# Substitutions in a nanobody against an anti-sigma factor antagonist

Target, an anti-sigma factor antagonist from Bacillaceae: MIQLSYSISGEHIVIQLSGDLDIESTELIEQELIPMLEKYQSIRLDFEKVLFVDSSGIGILMFLVQTLQEQNKEITICNVTAEVMEVLKLLQIPEILGESIFA

Starting nanobody, numbered sequentially along the chain: QLQLVESGGGLVQAGGSLRLSCTASGSTVFMGWFRQGPGKEREFVAVILLILGGTYYVDSVKGRFTISRDNAKNTLYLQMNSLKSEDTAVYYCAALDGNSPVGLYWGKGTRVTVSS

Computed backbone of the complex, before any changes:
Amino acid sequence: MIQLSYSISGEHIVIQLSGDLDIESTELIEQELIPMLEKYQSIRLDFEKVLFVDSSGIGILMFLVQTLQEQNKEITICNVTAEVMEVLKLLQIPEILGESIFA
Amino acid sequence: QLQLVESGGGLVQAGGSLRLSCTASGSTVFMGWFRQGPGKEREFVAVILLILGGTYYVDSVKGRFTISRDNAKNTLYLQMNSLKSEDTAVYYCAALDGNSPVGLYWGKGTRVTVSS
Repeated sequence: MIQLSYSISGEHIVIQLSGDLDIESTELIEQELIPMLEKYQSIRLDFEKVLFVDSSGIGILMFLVQTLQEQNKEITICNVTAEVMEVLKLLQIPEILGESIFA
Repeated sequence: QLQLVESGGGLVQAGGSLRLSCTASGSTVFMGWFRQGPGKEREFVAVILLILGGTYYVDSVKGRFTISRDNAKNTLYLQMNSLKSEDTAVYYCAALDGNSPVGLYWGKGTRVTVSS
């Protein structure tokens, strides 16, 4: 189960995700995180403590990024572990989302 | 094993339109189109998300191509309008299966040739 913690500076928010990004994360992301992010213009997702992503978690991540970009927000993803990044690359995720998102 | 079957490729004049189809044999997390032009690497074209929704497009096709899906038919479409010679490529359907963490499943491809 993924857990969230936040750090706020003006219109900028850093979200630290901790745990596994999978189908059980859907409700948290859609019903809690996305609505909370509406007031921020710059979002940074910190993946340092994300140890596992599955296919459903990848889809949820892509939905989150798309939703924020459609709201004209700046979003970046940082501190992705080498193991998780290898999975994302095999699935072409940096090409699809834009490599500049991954800082 | 997820299987993907493309159709709809062909020869079309510049400025014309073409609609590609791809039918998937099972459930997917996302589906999309990639293409490989002559002497080029395969590149992302468009993706539709099947968990929660959403679409992505490469900048060069925005406003010209539309990705969509018929959930009842388990079929992905790419409507390609205002075609340019630079769009000439083999177009591949790709999908992420909800049960496979390793990589994308790929169709055999369908050739699109845009003549001037």

All structures and outcomes here are computed predictions, and none has been measured.

Variant 1. How do methionine in place of the binder's Leu52 and proline in place of its Gly54 affect binding? Prediction: Very unfavourably; modelled binding suffers greatly. In the starting design, Leu52 rests against target Thr26 and Phe63, while Gly54 only grazes target Gln66. The variant cannot be placed reliably on the target, and the paired change does not show which substitution is responsible. The starting design is kept.

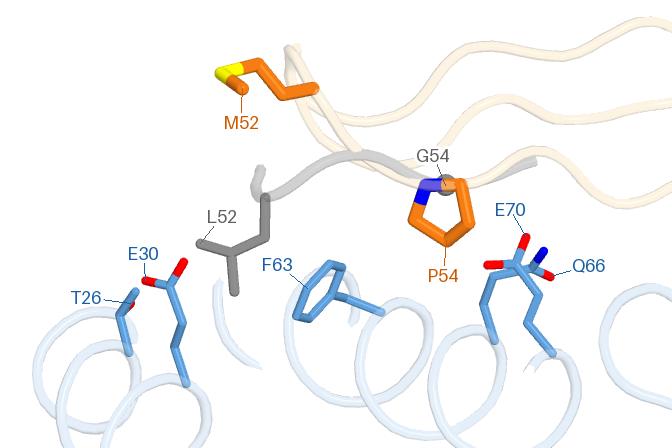
Methionine at binder position 52 and proline at 54, laid onto the earlier pose near target Thr26, Phe63 and Gln66, with old side chains gray, new ones orange and target residues blue. Throughout, dashed lines are the polar contacts of just the one model drawn; some don't hold up in repeat predictions, and the text doesn't count them.

Variant 2. Would alanine in place of the binder's Gly54 compromise its hold on the target? Prediction: Yes, the computed hold weakens severely. Glycine makes only marginal contact with target Gln66, yet adding one methyl group leaves no dependable binding pose. The loop may need a backbone shape that glycine adopts more easily than other residues. Gly54 stays.

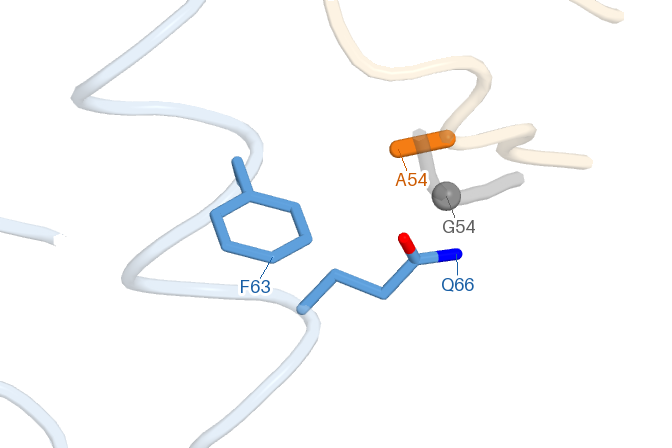
Alanine in place of binder Gly54, with target Phe63 and Gln66.

Variant 3. Is threonine in place of the binder's Val29 expected to enhance or reduce affinity? Prediction: It is expected to reduce it. Valine lies against target Ser55, whereas the threonine variant has no trustworthy pose. The two side chains are similar in size and branching, so exchanging a methyl for a hydroxyl may spoil a small nonpolar contact. Valine is retained.

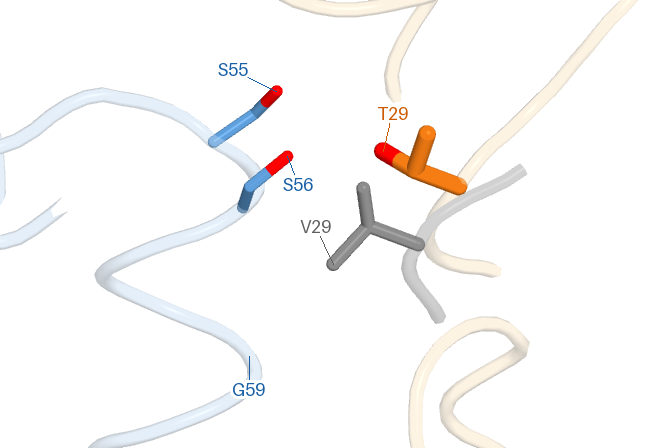
Threonine in place of binder Val29, with target Ser55, Ser56 and Gly59.

Variant 4. What is the effect on binding of isoleucine in place of the binder's Pro101? Prediction: Strongly favourable; modelled binding improves greatly. Proline has no consistent partner on the target, but isoleucine reaches target Asp54, Ser55, Val87 and Leu91. Covering the hydrophobic Val87 and Leu91 probably outweighs the loss of a backbone hydrogen bond between binder Thr55 and target Gln66. This becomes the best design so far.

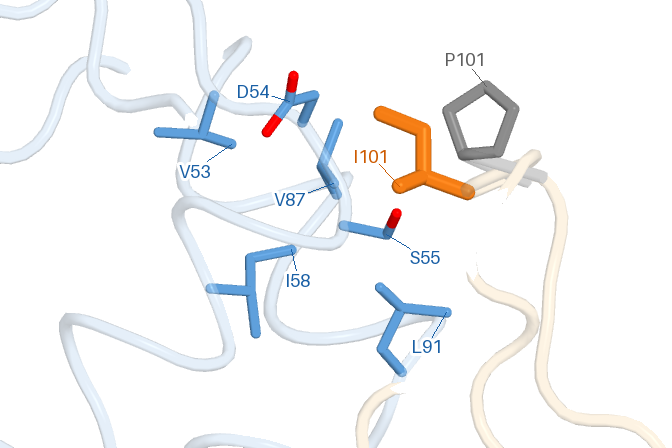
Isoleucine in place of binder Pro101, with target Asp54, Ser55, Val87 and Leu91.

Variant 5. Would phenylalanine in place of the binder's Leu104 loosen its hold? Prediction: Yes, a large loss is expected. Leucine contacts target Leu91 and Gln92, and phenylalanine keeps only Leu91. Elsewhere, binder Phe30 loses target Ile93 and Ile96, and binder Phe34 also loses Ile96. The larger, rigid ring seems to disturb the neighbouring hydrophobic packing, so leucine stays.

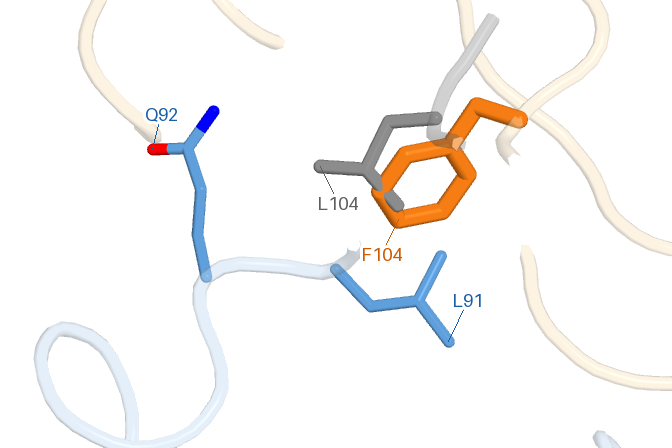
Phenylalanine in place of binder Leu104, with target Leu91 and Gln92.

Variant 6. Should methionine in place of the binder's Leu52, on its own, raise or lower affinity? Prediction: It is expected to do neither. In the best design so far, Leu52 contacts target Phe63; the longer methionine also reaches target Thr26 and Glu30. The wider reach brings no evident benefit, perhaps because restraining a flexible chain offsets the added contact. The substitution is not carried forward.

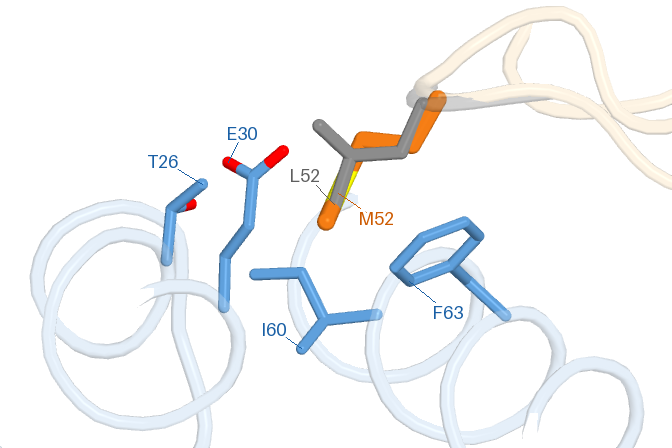
Methionine in place of binder Leu52, with target Thr26, Glu30 and Phe63.

Variant 7. How does glutamine in place of the binder's Val29 affect binding? Prediction: Very unfavourably; computed binding is far poorer. Glutamine keeps the contact with target Ser55 and adds target Ser56, and binder Thr55 regains its backbone hydrogen bond to target Gln66. These gains do not explain the result. Together with the threonine variant, it suggests that a polar group is costly here. Val29 remains.

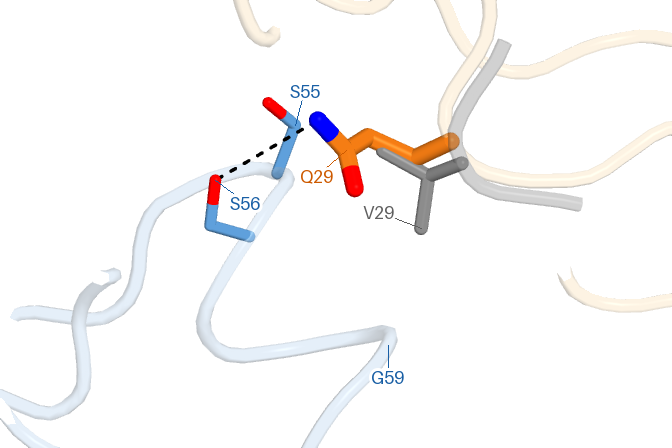
Glutamine in place of binder Val29, with target Ser55, Ser56 and Gly59.

Variant 8. Would methionine in place of the binder's Leu52, with leucine in place of its Gly54, compromise the hold? Prediction: Yes, the modelled hold is much weaker. Residue 52 still meets target Phe63. Leu54 settles against target Phe63 and Gln66, and binder Ile51 gains Phe63, but binder Tyr56 loses target Met62. Since methionine alone is neutral, Leu54 is the likely cause, possibly by shifting Tyr56. Neither substitution is kept.

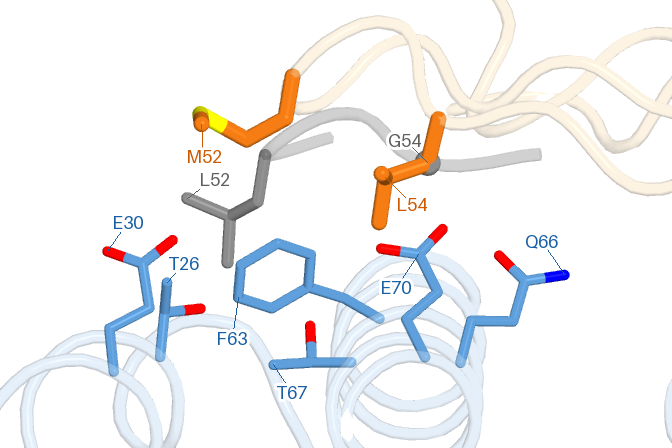
Methionine at binder position 52 and leucine at 54, with target Thr26, Phe63 and Gln66.

Variant 9. Are isoleucines in place of the binder's Leu49 and Leu96 expected to enhance or reduce affinity? Prediction: They are expected to reduce it sharply. Position 49 keeps target Met62 but trades target Phe63 for Gly59. Binder position 96 keeps target Ser55 and Leu91 but loses Ile58. The backbone hydrogen bond from binder Asp97 to target Ser55 disappears, while that from binder Thr55 to target Gln66 returns. Branching closer to the backbone may fit these sites poorly, though neither substitution is tested alone. Both leucines stay.

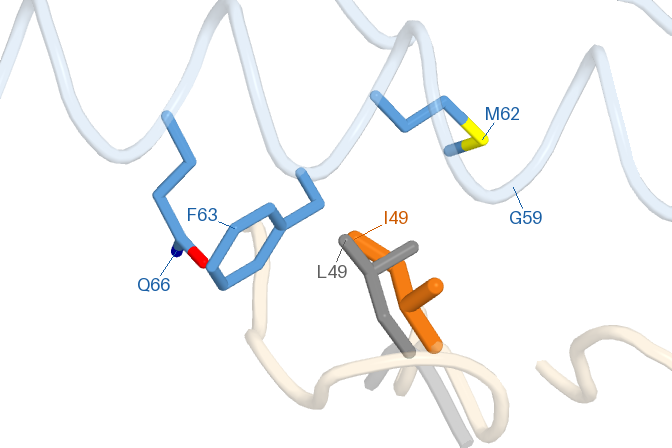
Isoleucine in place of binder Leu49, with target Gly59, Met62 and Phe63.

Variant 10. What does valine in place of the binder's Ile101 do to binding? Prediction: The effect is neutral; modelled binding is about the same. Valine is one carbon smaller but still meets target Asp54, Ser55, Val87 and Leu91. A branched hydrophobic side chain of either size appears sufficient for this patch. The best design so far keeps isoleucine.

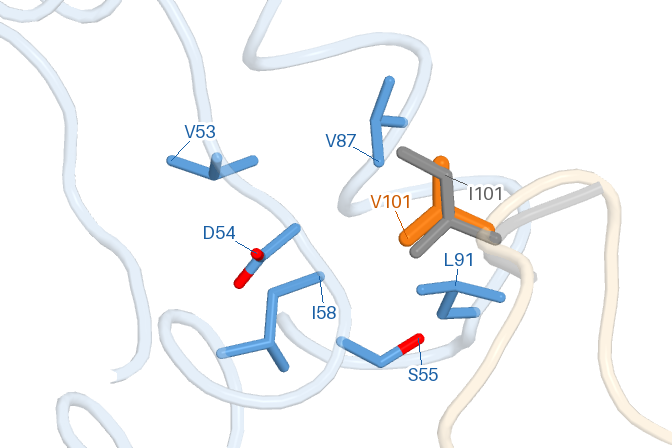
Valine in place of binder Ile101, with target Asp54, Ser55, Val87 and Leu91.

Variant 11. Would glycine in place of the binder's Leu104 weaken its hold? Prediction: Yes, the expected loss is large. Leucine's packing against target Leu91 and Gln92 gives way to faint contact with Leu90 and Leu91. Binder Ile101 loses target Ser55 and Val87, and binder Phe44 loses a backbone hydrogen bond to target Glu95. New contacts, from binder Phe30 and Phe34 to target Leu91 and from binder Ile51 to target Ile23, do not compensate. With phenylalanine also faring badly, the site seems sized for leucine, which is retained.

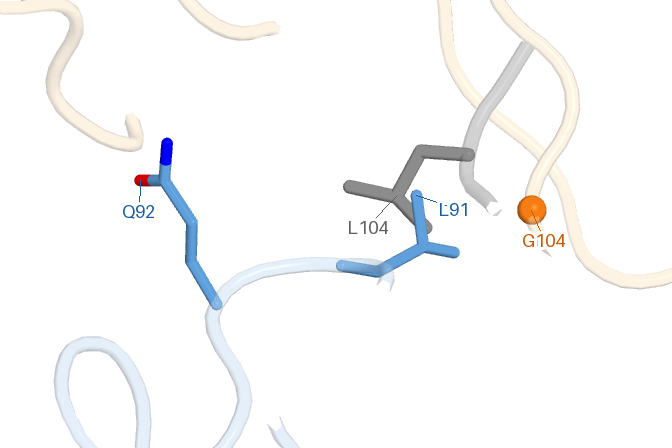
Glycine in place of binder Leu104, with target Leu91 and Gln92.

Variant 12. Is alanine in place of the binder's Gly98 likely to enhance or reduce affinity? Prediction: It is expected to enhance it. Both residues merely brush target Ser55, so the contacts do not account for the gain. Alanine restricts backbone motion and may steady the loop carrying binder Leu96, Ile101 and Leu104. Ala98 joins Ile101 in the best design so far.

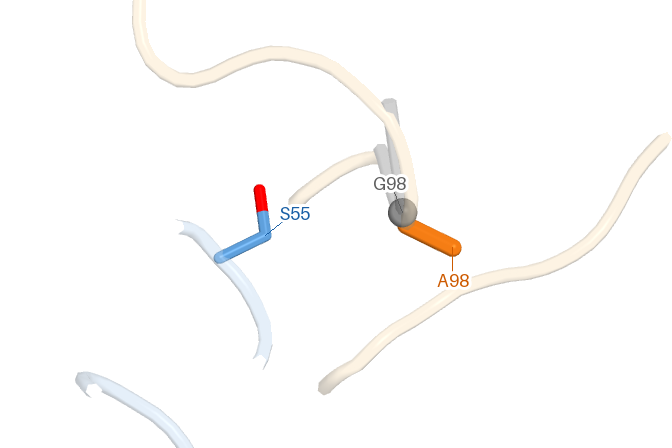
Alanine in place of binder Gly98, with target Ser55.

Variant 13. How do glycine in place of the binder's Leu52 and proline in place of its Thr55 affect binding? Prediction: Very unfavourably; computed binding suffers heavily. Position 52 gives up its packing against target Thr26 and Phe63 and only skims Phe63 and Gln66. Position 55 has slight contact with target Gln66 before and after. Either the lost packing or proline's constraint on the backbone could be responsible. Both substitutions are dropped.

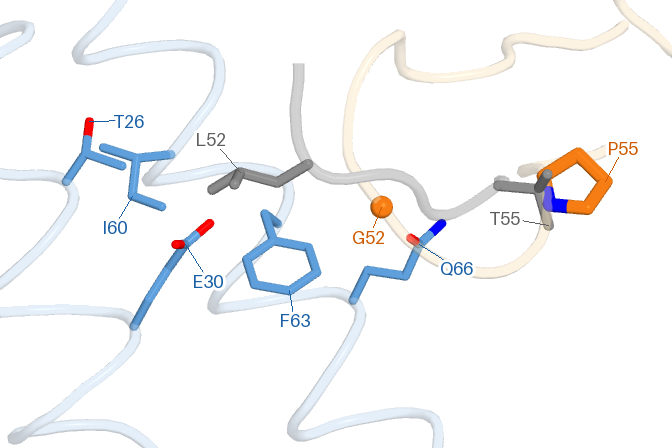
Glycine at binder position 52 and proline at 55, with target Thr26, Phe63 and Gln66.

Variant 14. Would valine in place of the binder's Gly103 compromise its hold? Prediction: Yes, the modelled hold weakens. Glycine lightly touches target Leu90 and Leu91, and valine only grazes Leu91. Binder Val102 gains target Asp54 and Leu91, but binder Ile101 loses target Asp54 and Ser55, and binder Ser100 loses its backbone hydrogen bond to that serine. The loop appears to rearrange into a poorer fit, and Gly103 stays.

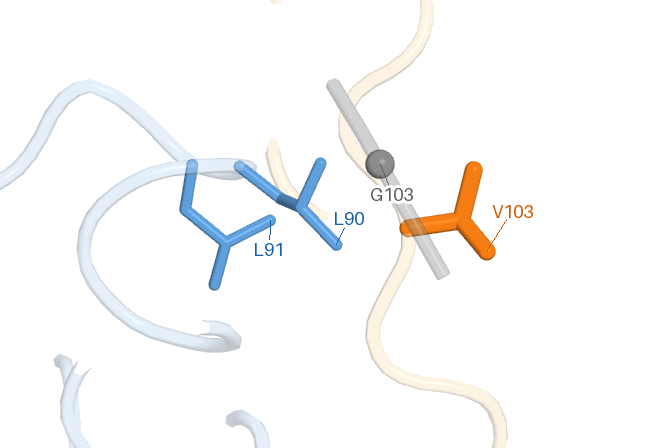
Valine in place of binder Gly103, with target Leu90 and Leu91.

Variant 15. Should arginine in place of the binder's Gly54 raise or lower affinity? Prediction: It is expected to lower it greatly. Where glycine hardly meets the target, arginine lies against target Phe63 and forms a salt bridge with target Glu70. Binder Ile51 also gains target Ile60 and Phe63. However, binder Leu52 loses target Thr26, and binder Tyr56 loses target Met62, as in variant 8. An added charge pair apparently cannot repay the disturbance to this loop, so glycine is kept.

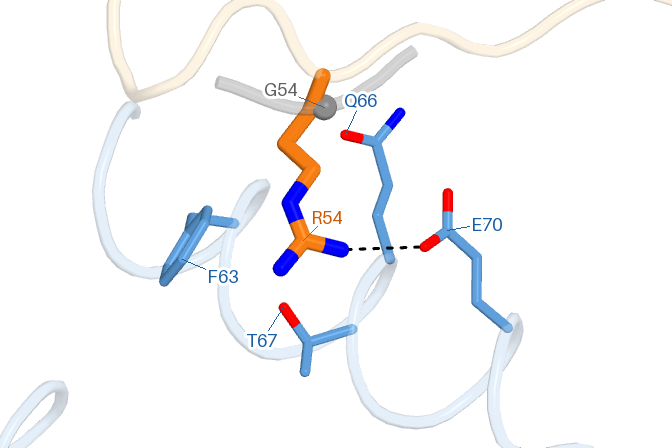
Arginine in place of binder Gly54, with target Phe63, Gln66 and Glu70.

Variant 16. What is the effect on binding of serine in place of the binder's Tyr56? Prediction: Strongly unfavourable; modelled binding is far worse. Tyrosine nestles among target Met62, Gln66, Ile96 and Leu97 and hydrogen bonds to the backbone of Met62 and Gln66. With serine, no reliable pose emerges. Serine offers a hydroxyl but is probably too short to reach those partners or fill the space between them. Tyrosine is retained.

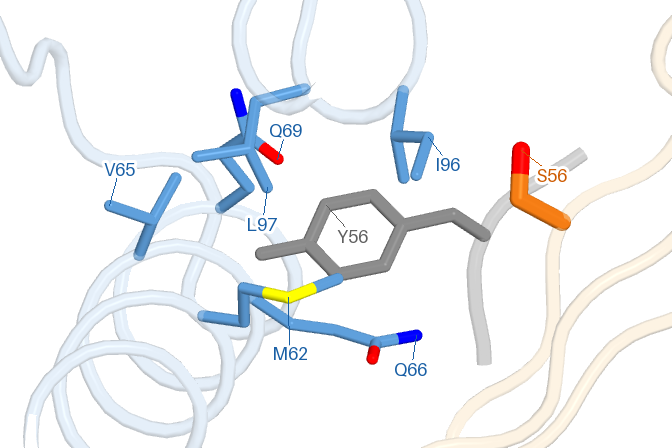
Serine in place of binder Tyr56, with target Met62, Gln66, Ile96 and Leu97.

Variant 17. Would threonine in place of the binder's Gly54 loosen its hold? Prediction: Yes, a severe loss is expected. Glycine sits just within reach of target Gln66, while the threonine variant cannot be positioned with confidence. Small, hydrophobic, charged and polar replacements have all fared badly, which points to a need for glycine's backbone freedom or minimal size. The best design so far is unchanged.

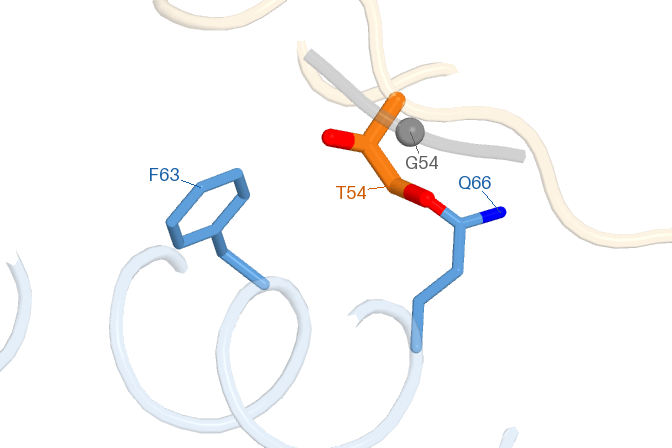
Threonine in place of binder Gly54, with target Phe63 and Gln66.

Variant 18. Are glycine in place of the binder's Leu52 and phenylalanine in place of its Tyr56 expected to enhance or reduce affinity? Prediction: They are expected to enhance it. Gly52 loses target Thr26 and scarcely reaches target Phe63. Phe56 gives up tyrosine's hydrogen bonds but still fits against target Met62, Gln66, Ile96 and Leu97. A plain ring may suit this largely nonpolar site, or glycine may relax the loop; the gain cannot be assigned to either. Gly52 is tolerated here, making proline the likelier problem in variant 13. Both substitutions are kept.

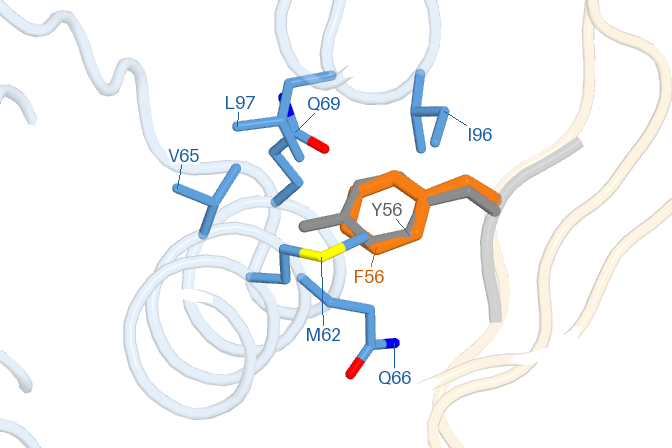
Phenylalanine in place of binder Tyr56, with target Met62, Gln66, Ile96 and Leu97.

The best design overall is variant 18, which carries Gly52, Phe56, Ala98 and Ile101 and is predicted to bind far better than the starting nanobody.

Its sequence: QLQLVESGGGLVQAGGSLRLSCTASGSTVFMGWFRQGPGKEREFVAVILLIGGGTFYVDSVKGRFTISRDNAKNTLYLQMNSLKSEDTAVYYCAALDANSIVGLYWGKGTRVTVSS

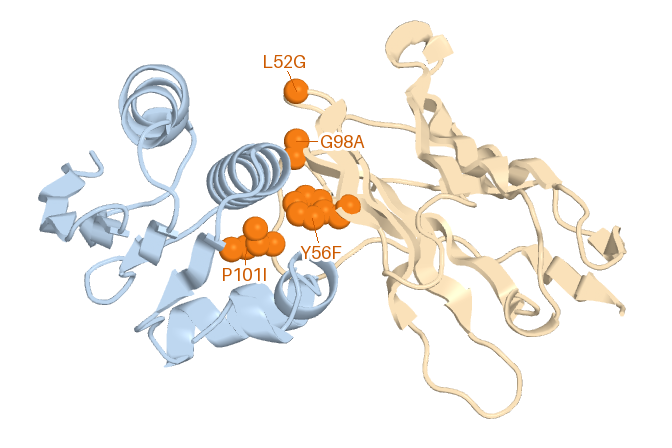
The whole final complex, with the target pale blue, the binder pale orange and side chains that differ from the start as orange spheres.

For this target, the predictions favour closely fitted hydrophobic side chains over a mostly helical surface. Binder Phe30, Phe34, Phe44, Val47 and Phe56 gather around target Ile96, while binder Leu49 covers target Met62 and Phe63. Binder Leu96, Ile101 and Leu104 share target Leu91. Backbone hydrogen bonds link binder Asp97 and Ser100 to target Ser55, and binder Phe44 to target Glu95.

On the binder, the predictions favour isoleucine or valine at 101, leucine at 104, valine at 29 and alanine at 98. They also favour an aromatic ring at 56, whose hydroxyl is dispensable, at least alongside Gly52. Position 52 accepts several residues, whereas 54 and 103 do best as glycine. The changes to avoid are polar residues at 29, a much larger or smaller residue at 104, serine at 56, isoleucines at 49 and 96 together, and probably proline at 55. Extra contacts, even a salt bridge, bring no predicted benefit in the variants where they displace the central packing.